# Nanobody substitutions against a KTSC domain-containing protein

The target was a KTSC domain-containing protein from Burkholderiales.

Target sequence: MRFLALAAIAALYQVAAAETVQVKYHGAVSLDSFACSDVRENSDVSRICYDKAERYMVIQLKATNYHYCEIDAATVQALLSSSSKRQFFQSRIRGSGSDGPFDCRTHPIPKKYRQ

Starting nanobody, numbered sequentially rather than by an antibody scheme: QVQLVETGGGLVQPGGSLRLSCTASGFTVSKANMNWVRQAPGKGLEWLSGIGGVLDTKYYADSVKGRFTISRDNAKNTLYLQMNSLQPDDTAVYFCAKSRISYSSGYPDVDYFDYWGQGTQVTVSS

Computed backbone of the complex, before any changes:
């Protein structure tokens, strides 16, 4: 009886839903399967989140979250390691916006994250 | 509640080896930027090694590169530091720590280490 009561209490206190963020022009995305890293306060890039299995990145620029699709781990690592994350993001990831190499309008959003 | 607990310290002879463990609760080690830091007697904190949370990229300070290896075991939610070729100036209290930020060029900023273990003593002496 005590073990069942303790298990029930533990179940009641188990983690609330994982963090969910609003992605510009897409909607709510759960970060449960992402790994995230903050960026120093003096950068326009605030946070980088990546679901490696789905090759799907959510990046926070100031207060807005954007997503990038079919983005490889090597590119995300290069972003994480860059001394100017905003410049790297702009030139290597965003590119020319809708024609960029990882734009989710021309690269499929993983099924897991579709609305 | 986040908690980090280091184990595996002790007394070892010069040239010896030790493996430190850091067991985490309250977060997933494989998703966090994790670090090893030491403090020798009468000295400041020295960052030794890190492993990226977003990706599993490993980083080492020049002073330990080639001798120390960082790794982690997701099933045990545990971070490791394998320390080989230990010398007397490796004597220190060793801490594991979680960082909010990823690594970039240079060493990580310990001001972003938001959770620390209590430390484990390593003593290298004849």
């Amino acid at each position: 009886m005590r073990f069942l009561a303790l298990a029930a209490i533990a179940a009641l206190y188990q983690v609330a839903a994982a963090e969910t963020v609003q992605v510009k022009y897409h909607g709510a995305v759960s970060l449960d399967s992402f790994a995230c890293s903050d960026v120093r306060e003096n950068s326009d890039v605030s946070r980088i989140c990546y679901d490696k299995a789905e090759r799907y990145m959510v990046i926070q620029l100031k207060a807005t979250n954007y997503h990038y699709c079919e983005i490889d781990a090597a590119t995300v690592q290069a972003l994480l390691s860059s001394s100017s994350k905003r410049q790297f993001f702009q030139s290597r990831i965003r590119g020319s916006g809708s024609d960029g190499p990882f734009d989710c309008r021309t690269h499929p959003i993983p099924k897991k994250y579709r609305q | 509640q986040v908690q980090l607990v280091e184990t595996g310290g002790g007394l070892v002879q010069p040239g010896g080896s030790l493996r430190l463990s850091c067991t985490a609760s309250g977060f997933t080690v494989s998703k966090a930027n994790m670090n090893w830091v030491r403090q020798a007697p009468g000295k400041g904190l020295e960052w030794l090694s890190g492993i990226g949370g977003v990706l599993d990229t490993k980083y080492y300070a020049d002073s330990v590169k080639g001798r120390f290896t960082i790794s982690r075991d997701n099933a045990k939610n545990t971070l490791y530091l394998q320390m080989n070729s230990l010398q007397p100036d490796d004597t220190a209290v060793y801490f594991c720590a979680k960082s909010r930020i990823s690594y970039s060029s240079g060493y990580p900023d310990v001001d972003y280490f938001d959770y620390w273990g209590q430390g484990t003593q390593v003593t290298v002496s004849s």

All structures and outcomes here came from computed predictions, not from measurements.

## CDR3 and the edges of the interface

Trial 1 changed the binder's serine 102 to tyrosine in CDR3, where Ser102 had a backbone hydrogen bond with target Ser37. The variant was predicted to bind far more weakly than the start and was dropped. It could not be placed reliably on the target, so no contacts explained the loss.

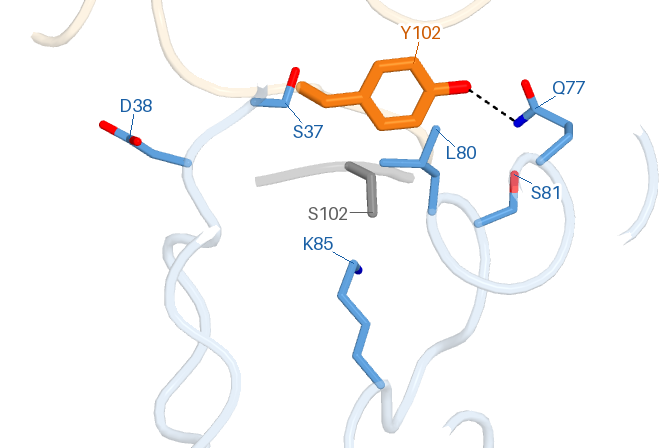
Serine 102 to tyrosine, with the old side chain gray, the new one orange and target residues, including Ser37, Asp38 and Leu80, blue. Here and below, any dashes link polar atoms that lie close in one sampled model; a bond that most other predictions lack is treated as absent in the text.

Trial 2 combined lysine 31 to asparagine, lysine 58 to isoleucine and tyrosine 112 to alanine. In CDR1, Lys31 had hydrogen-bonded to the backbone of target Asp32 and touched Ala35. Lys58 in CDR2 had no lasting contact, and Tyr112 in CDR3 lay against target Arg40. The modelled interaction got much weaker, and the starting design stayed. No dependable pose emerged, and the blame could not be divided.

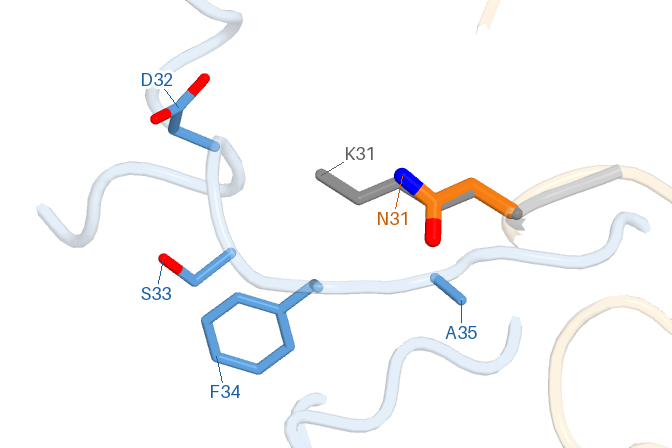
Lysine 31 to asparagine, overlaid on the earlier pose near target Asp32 and Ala35.

Trial 3 changed only lysine 58 to threonine, at that CDR2 position without a steady partner. This variant was expected to be a stronger binder and became the best design so far. Thr58 also made no lasting contact, but binder Asp109 gained a salt bridge with target Arg40, suggesting an indirect effect.

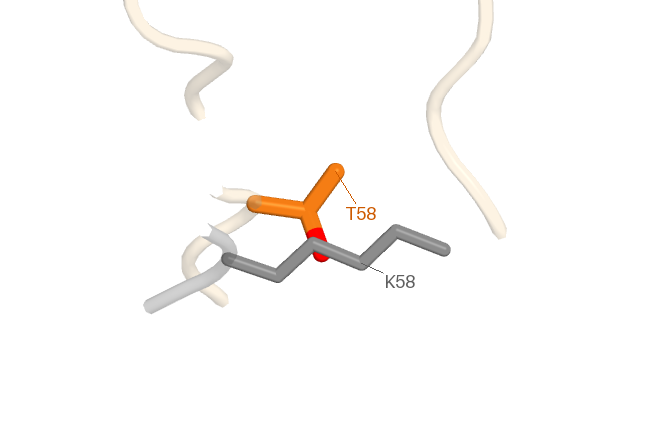
Lysine 58 to threonine, with no target residue near enough to show.

## The hydrophobic patch and the neighboring strand

Trial 4 made three substitutions: valine 54 to isoleucine, serine 102 to phenylalanine and aspartate 109 to serine. Val54 in CDR2 had rested on target Cys36, Ser37, Tyr50 and Leu80. Ser102 had its backbone bond with target Ser37, and Asp109 paired with target Arg40. The set was inferior by the score and was not kept. Ile54 additionally reached target Ala35 and Ile48, while Phe102 kept the backbone bond and touched target Leu80. However, Ser109 lost hold of Arg40, and binder Ile101 left target Val39, losses that may have outweighed the added packing.

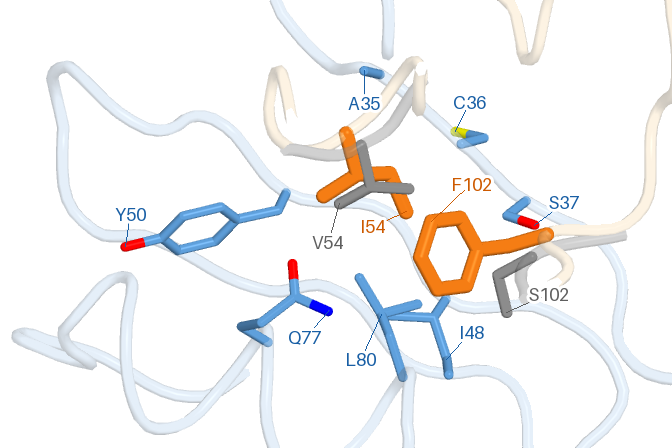
Valine 54 to isoleucine and serine 102 to phenylalanine, near target Ser37, Tyr50 and Leu80.

Trial 5 took valine 54 to isoleucine alone, on the same patch around target Tyr50 and Leu80. The variant was predicted to bind more tightly and was carried forward. Ile54 kept valine's contacts and added target Ala35 and Ile48, so its extra carbon probably filled this largely hydrophobic site better. The previous setback therefore seemed to come from one or both accompanying substitutions.

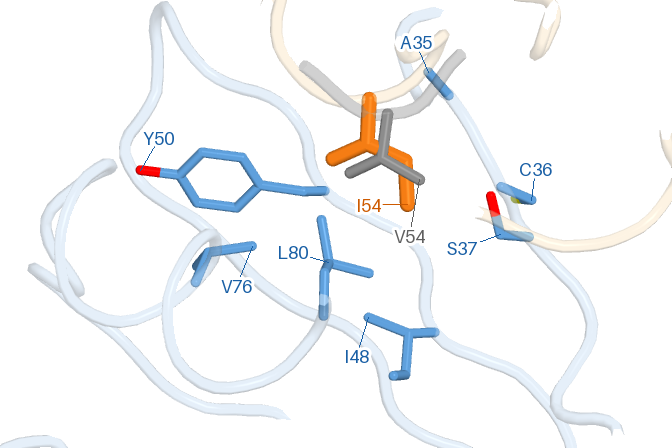
Valine 54 to isoleucine among target Ala35, Ile48, Tyr50 and Leu80.

Trial 6 altered CDR3 with isoleucine 101 to phenylalanine, tyrosine 103 to proline and tyrosine 107 to lysine. Ile101 had contacted target Asp38 and Val39, Tyr103 had only grazed target Leu80 and Ser81, and Tyr107 had no regular partner. Together the substitutions were expected to enhance affinity, and all were kept. Phe101 spanned target Asp38, Val39 and Arg40, while Pro103 and Lys107 made no steady contact. Binder Ser104 lost touch with target Ser81, and Asp109 lost its bridge to target Arg40. The ring's broader packing may have compensated, though its contribution was not isolated.

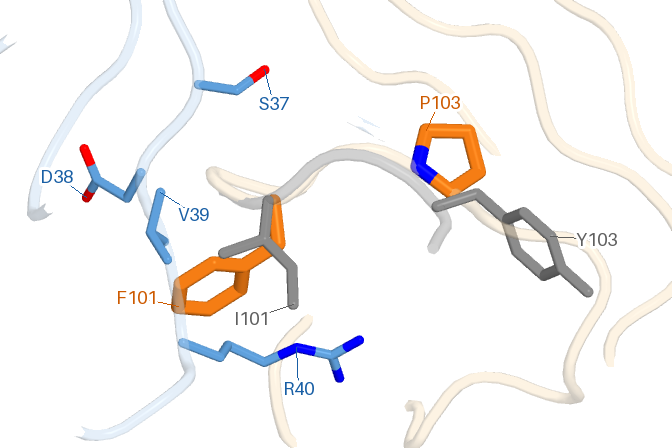
Isoleucine 101 to phenylalanine and tyrosine 103 to proline, with target Asp38, Val39 and Arg40.

Trial 7 combined asparagine 33 to phenylalanine, phenylalanine 101 to aspartate and tyrosine 112 to alanine. Asn33 in CDR1 had hydrogen-bonded to target Ser37, Phe101 had covered target Asp38 through Arg40, and Tyr112 had leaned on that arginine. Expected to be a much weaker binder, the variant was discarded. Its placement was uncertain. A lost hydrogen bond, reduced packing or a negative charge near target Asp38 could each have contributed.

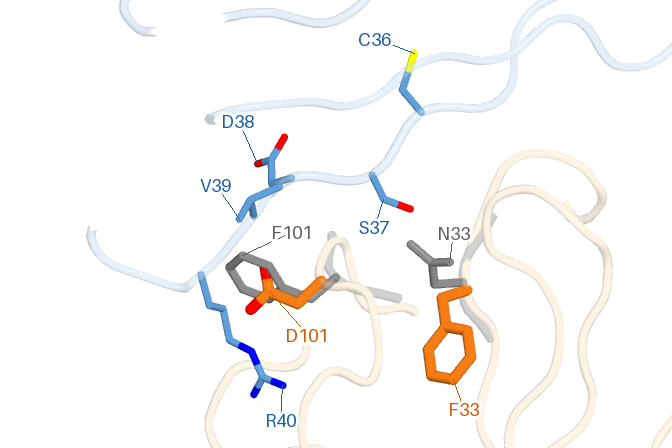
Phenylalanine 101 to aspartate and asparagine 33 to phenylalanine, overlaid on the earlier pose beside target Cys36 through Arg40.

Trial 8 changed isoleucine 54 to histidine, where Ile54 had touched target Ala35, Cys36, Ser37, Ile48, Tyr50 and Leu80. The modelled interaction became far weaker, so isoleucine stayed. His54 retained only Ala35, Cys36 and Leu80. Binder Leu55 also lost target Lys52 and Val76, and Ser102 lost its hydrogen bond to target Ser37. A flat, polar ring apparently suited the patch poorly and unsettled other contacts.

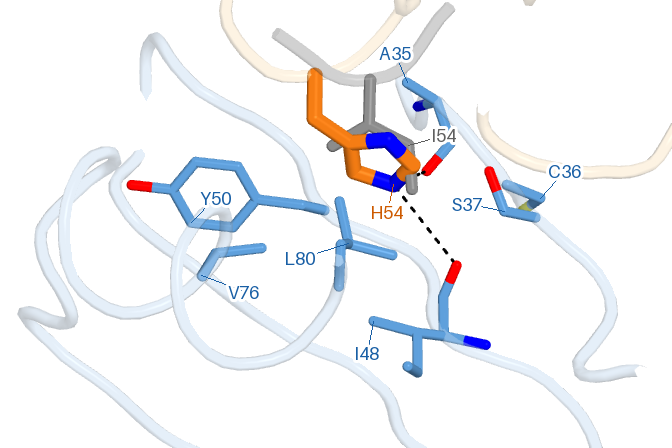
Isoleucine 54 to histidine, with target Cys36, Ile48, Tyr50 and Leu80.

## Polar contacts of CDR1 and CDR2

Trial 9 changed asparagine 33 to serine, at the side chain that hydrogen-bonded to target Ser37. This was expected to reduce affinity greatly and was not adopted. Ser33 made no stable contact, probably because it was too short. Binder Thr57 also stopped packing against target Gln77, and a backbone hydrogen bond gained between Ser102 and target Ser37 evidently did not compensate.

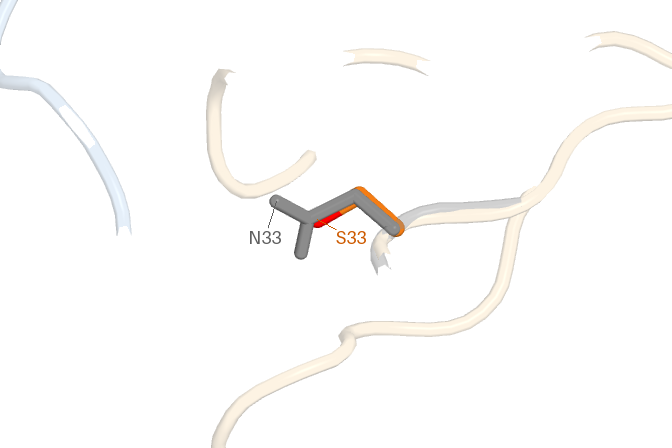
Asparagine 33 to serine, with the old binder overlaid on the new pose and no target residue close enough to draw.

Trial 10 changed threonine 57 to glutamine in CDR2. Thr57 had both touched and hydrogen-bonded to Gln77 on a target helix. The variant was far inferior by the score and was set aside. Gln57 kept the touch but lost the bond, suggesting that the longer side chain put its polar group out of position.

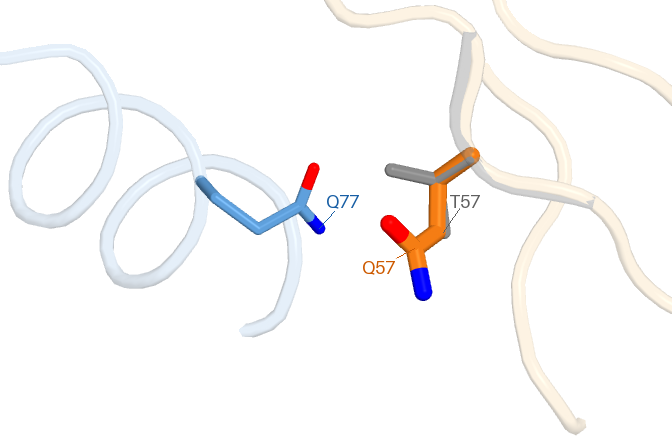
Threonine 57 to glutamine beside target Gln77, with the old binder overlaid on the new pose.

Trial 11 made lysine 31 to asparagine on its own. Lys31 had lain against target Ala35 while bonding to the Asp32 backbone. Predicted binding was much weaker, and lysine was retained. Asn31 still touched Ala35 but made no hydrogen bond, probably for lack of reach.

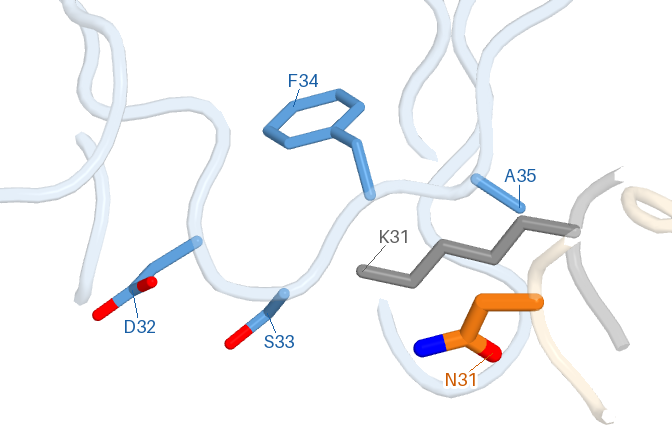
Lysine 31 to asparagine near target Asp32 and Ala35.

Trial 12 changed lysine 31 to methionine, at the same contacts with target Asp32 and Ala35. It too was expected to be a far weaker binder than the best design so far. Met31 lay along target Ser33, Phe34 and Ala35, but its side chain could not donate a hydrogen bond. Wider packing apparently did not replace that bond.

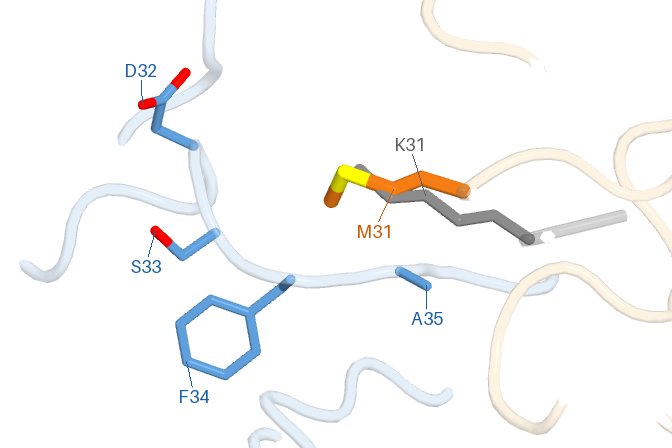
Lysine 31 to methionine alongside target Asp32, Ser33, Phe34 and Ala35.

Trial 13 changed lysine 31 to threonine, again replacing the partner of target Asp32 and Ala35. The modelled interaction weakened sharply, leaving Lys31 in place. Thr31 touched only Ala35. All three replacements lost the bond to Asp32, suggesting that the position needed both length and a donor at the tip.

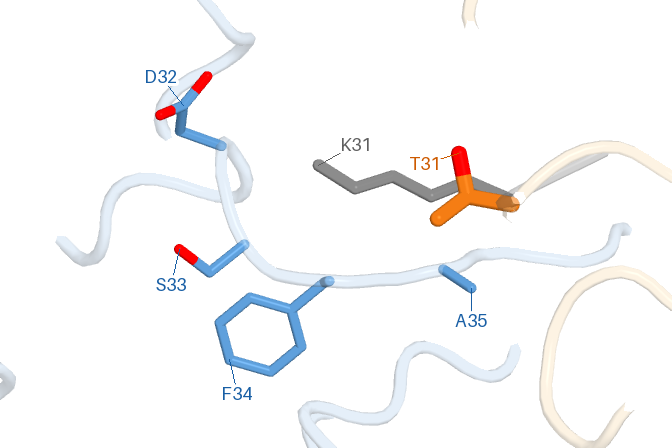
Lysine 31 to threonine beside target Asp32 through Ala35.

## CDR3 at the target's Asp38

Trial 14 changed arginine 100 to leucine. Arg100 had held target Asp38 through a backbone-to-backbone hydrogen bond, packing and a salt bridge. The variant was predicted to bind much more weakly and was dropped. Leu100 kept only the backbone bond, which pointed to a substantial role for the arginine side chain.

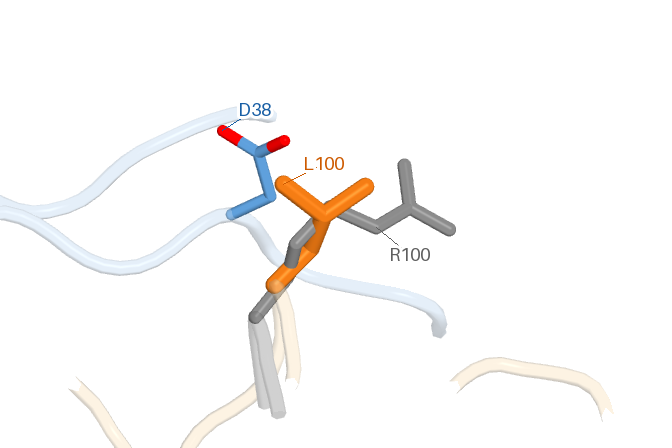
Arginine 100 to leucine opposite target Asp38.

Trial 15 changed arginine 100 to asparagine, at the same pairing with target Asp38. This was expected to reduce affinity, so arginine remained. Asn100 preserved the backbone bond and packing but not the salt bridge. The retained packing may explain why it cost less than leucine.

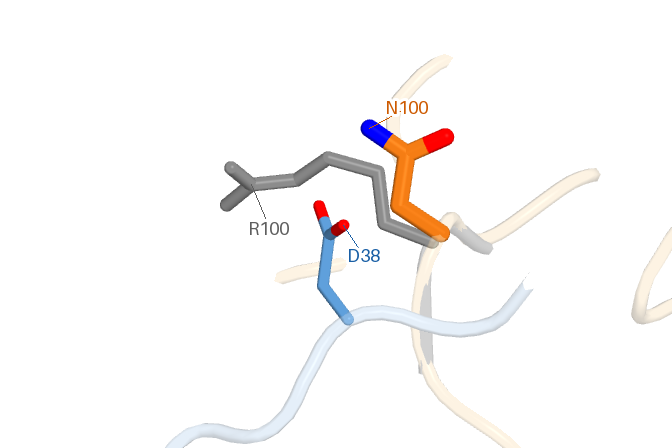
Arginine 100 to asparagine opposite target Asp38.

## The hydrophobic patch and the target's Arg40

Trial 16 changed isoleucine 54 to methionine, on the patch that included target Ile48, Tyr50 and Leu80. By the score it was far inferior, and it was not kept. Met54 touched the same residues as isoleucine, although binder Thr57 lost its packing against target Gln77. The contacts hardly explained so large a drop; a flexible chain may have fitted less snugly than a branched one.

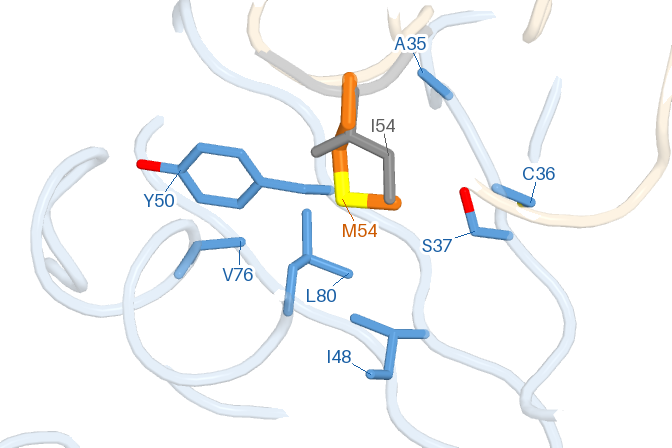
Isoleucine 54 to methionine among target Ile48, Tyr50 and Leu80.

Trial 17 combined lysine 31 to phenylalanine, isoleucine 54 to tryptophan and tyrosine 112 to phenylalanine. The old residues had engaged, respectively, target Asp32 and Ala35, the hydrophobic patch, and Arg40. The modelled interaction got far weaker, and the set was discarded. No trustworthy pose was found, though the single substitutions made positions 31 and 54 plausible causes.

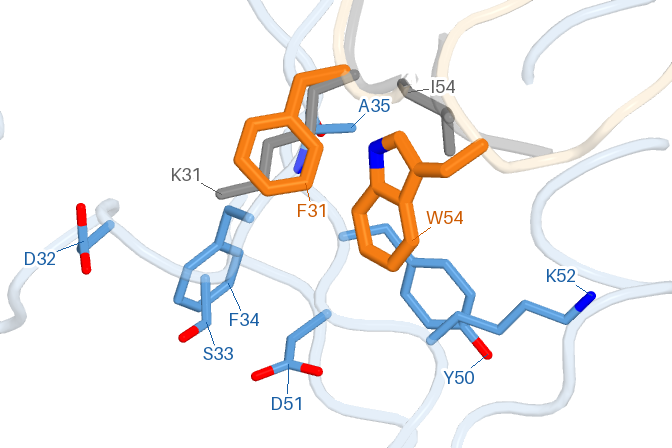
Isoleucine 54 to tryptophan and lysine 31 to phenylalanine, overlaid on the earlier pose near target Asp32, Ala35 and Tyr50.

Trial 18 combined threonine 58 to isoleucine, aspartate 111 to serine and tyrosine 112 to glutamate. Thr58 and Asp111 had no steady partners, while Tyr112 had rested on target Arg40. The variant was predicted to bind more tightly and became the best design so far. Glu112 formed a salt bridge with Arg40, whereas Ile58 and Ser111 made no lasting contact. Charge pairing was the likeliest reason, but no variant tested it alone.

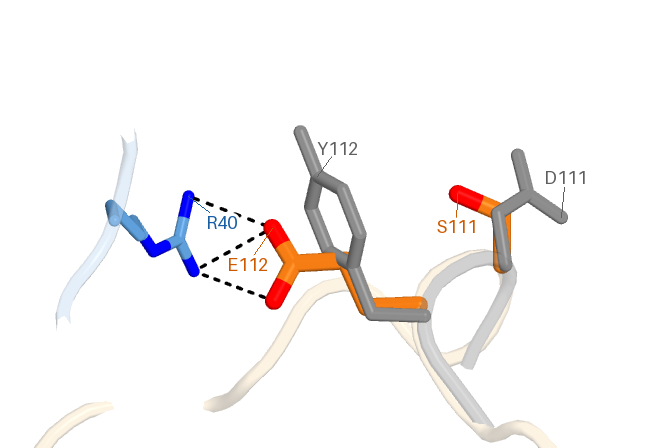
Tyrosine 112 to glutamate and aspartate 111 to serine, with target Arg40.

## The whole interface

The design from trial 18 was the best overall, with a confidently modelled interface and much tighter predicted binding than the start. It differed from the start by carrying Ile54, Ile58, Phe101, Pro103, Lys107, Ser111 and Glu112.

Final sequence: QVQLVETGGGLVQPGGSLRLSCTASGFTVSKANMNWVRQAPGKGLEWLSGIGGILDTIYYADSVKGRFTISRDNAKNTLYLQMNSLQPDDTAVYFCAKSRFSPSSGKPDVSEFDYWGQGTQVTVSS

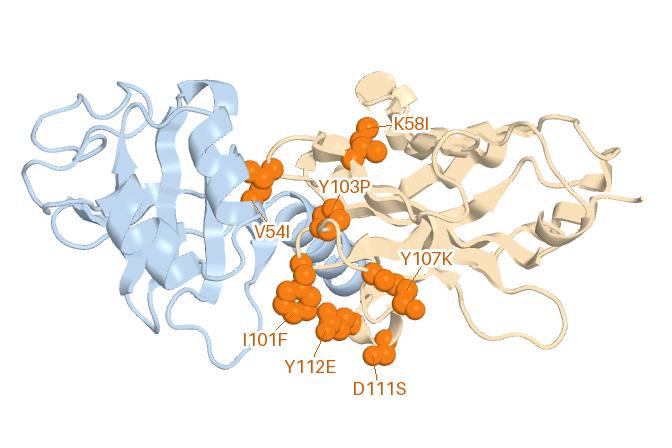
The final complex, with the target pale blue, the binder pale orange and side chains that differ from the start as orange spheres.

The predictions favored a branched hydrophobic residue at binder position 54, with isoleucine ahead of valine, on the patch around target Ile48, Tyr50 and Leu80. Beside it, Leu55, which was never varied, lay against target Tyr50 and nearby helical residues. They also favored hydrogen-bonding side chains of suitable reach: Lys31 for the target's Asp32 backbone, Asn33 and Ser102 for its Ser37, and Thr57 for its Gln77.

In CDR3, the preferred pattern was complementary charge, with Arg100 facing target Asp38, Glu112 facing target Arg40, and the Phe101 ring lying along that stretch. Support for Phe101 and Glu112 came only from combined substitutions. The predictions argued against histidine or methionine at 54, tyrosine at 102, an uncharged residue at 100, and replacements that gave up the hydrogen bonds at 31, 33 or 57.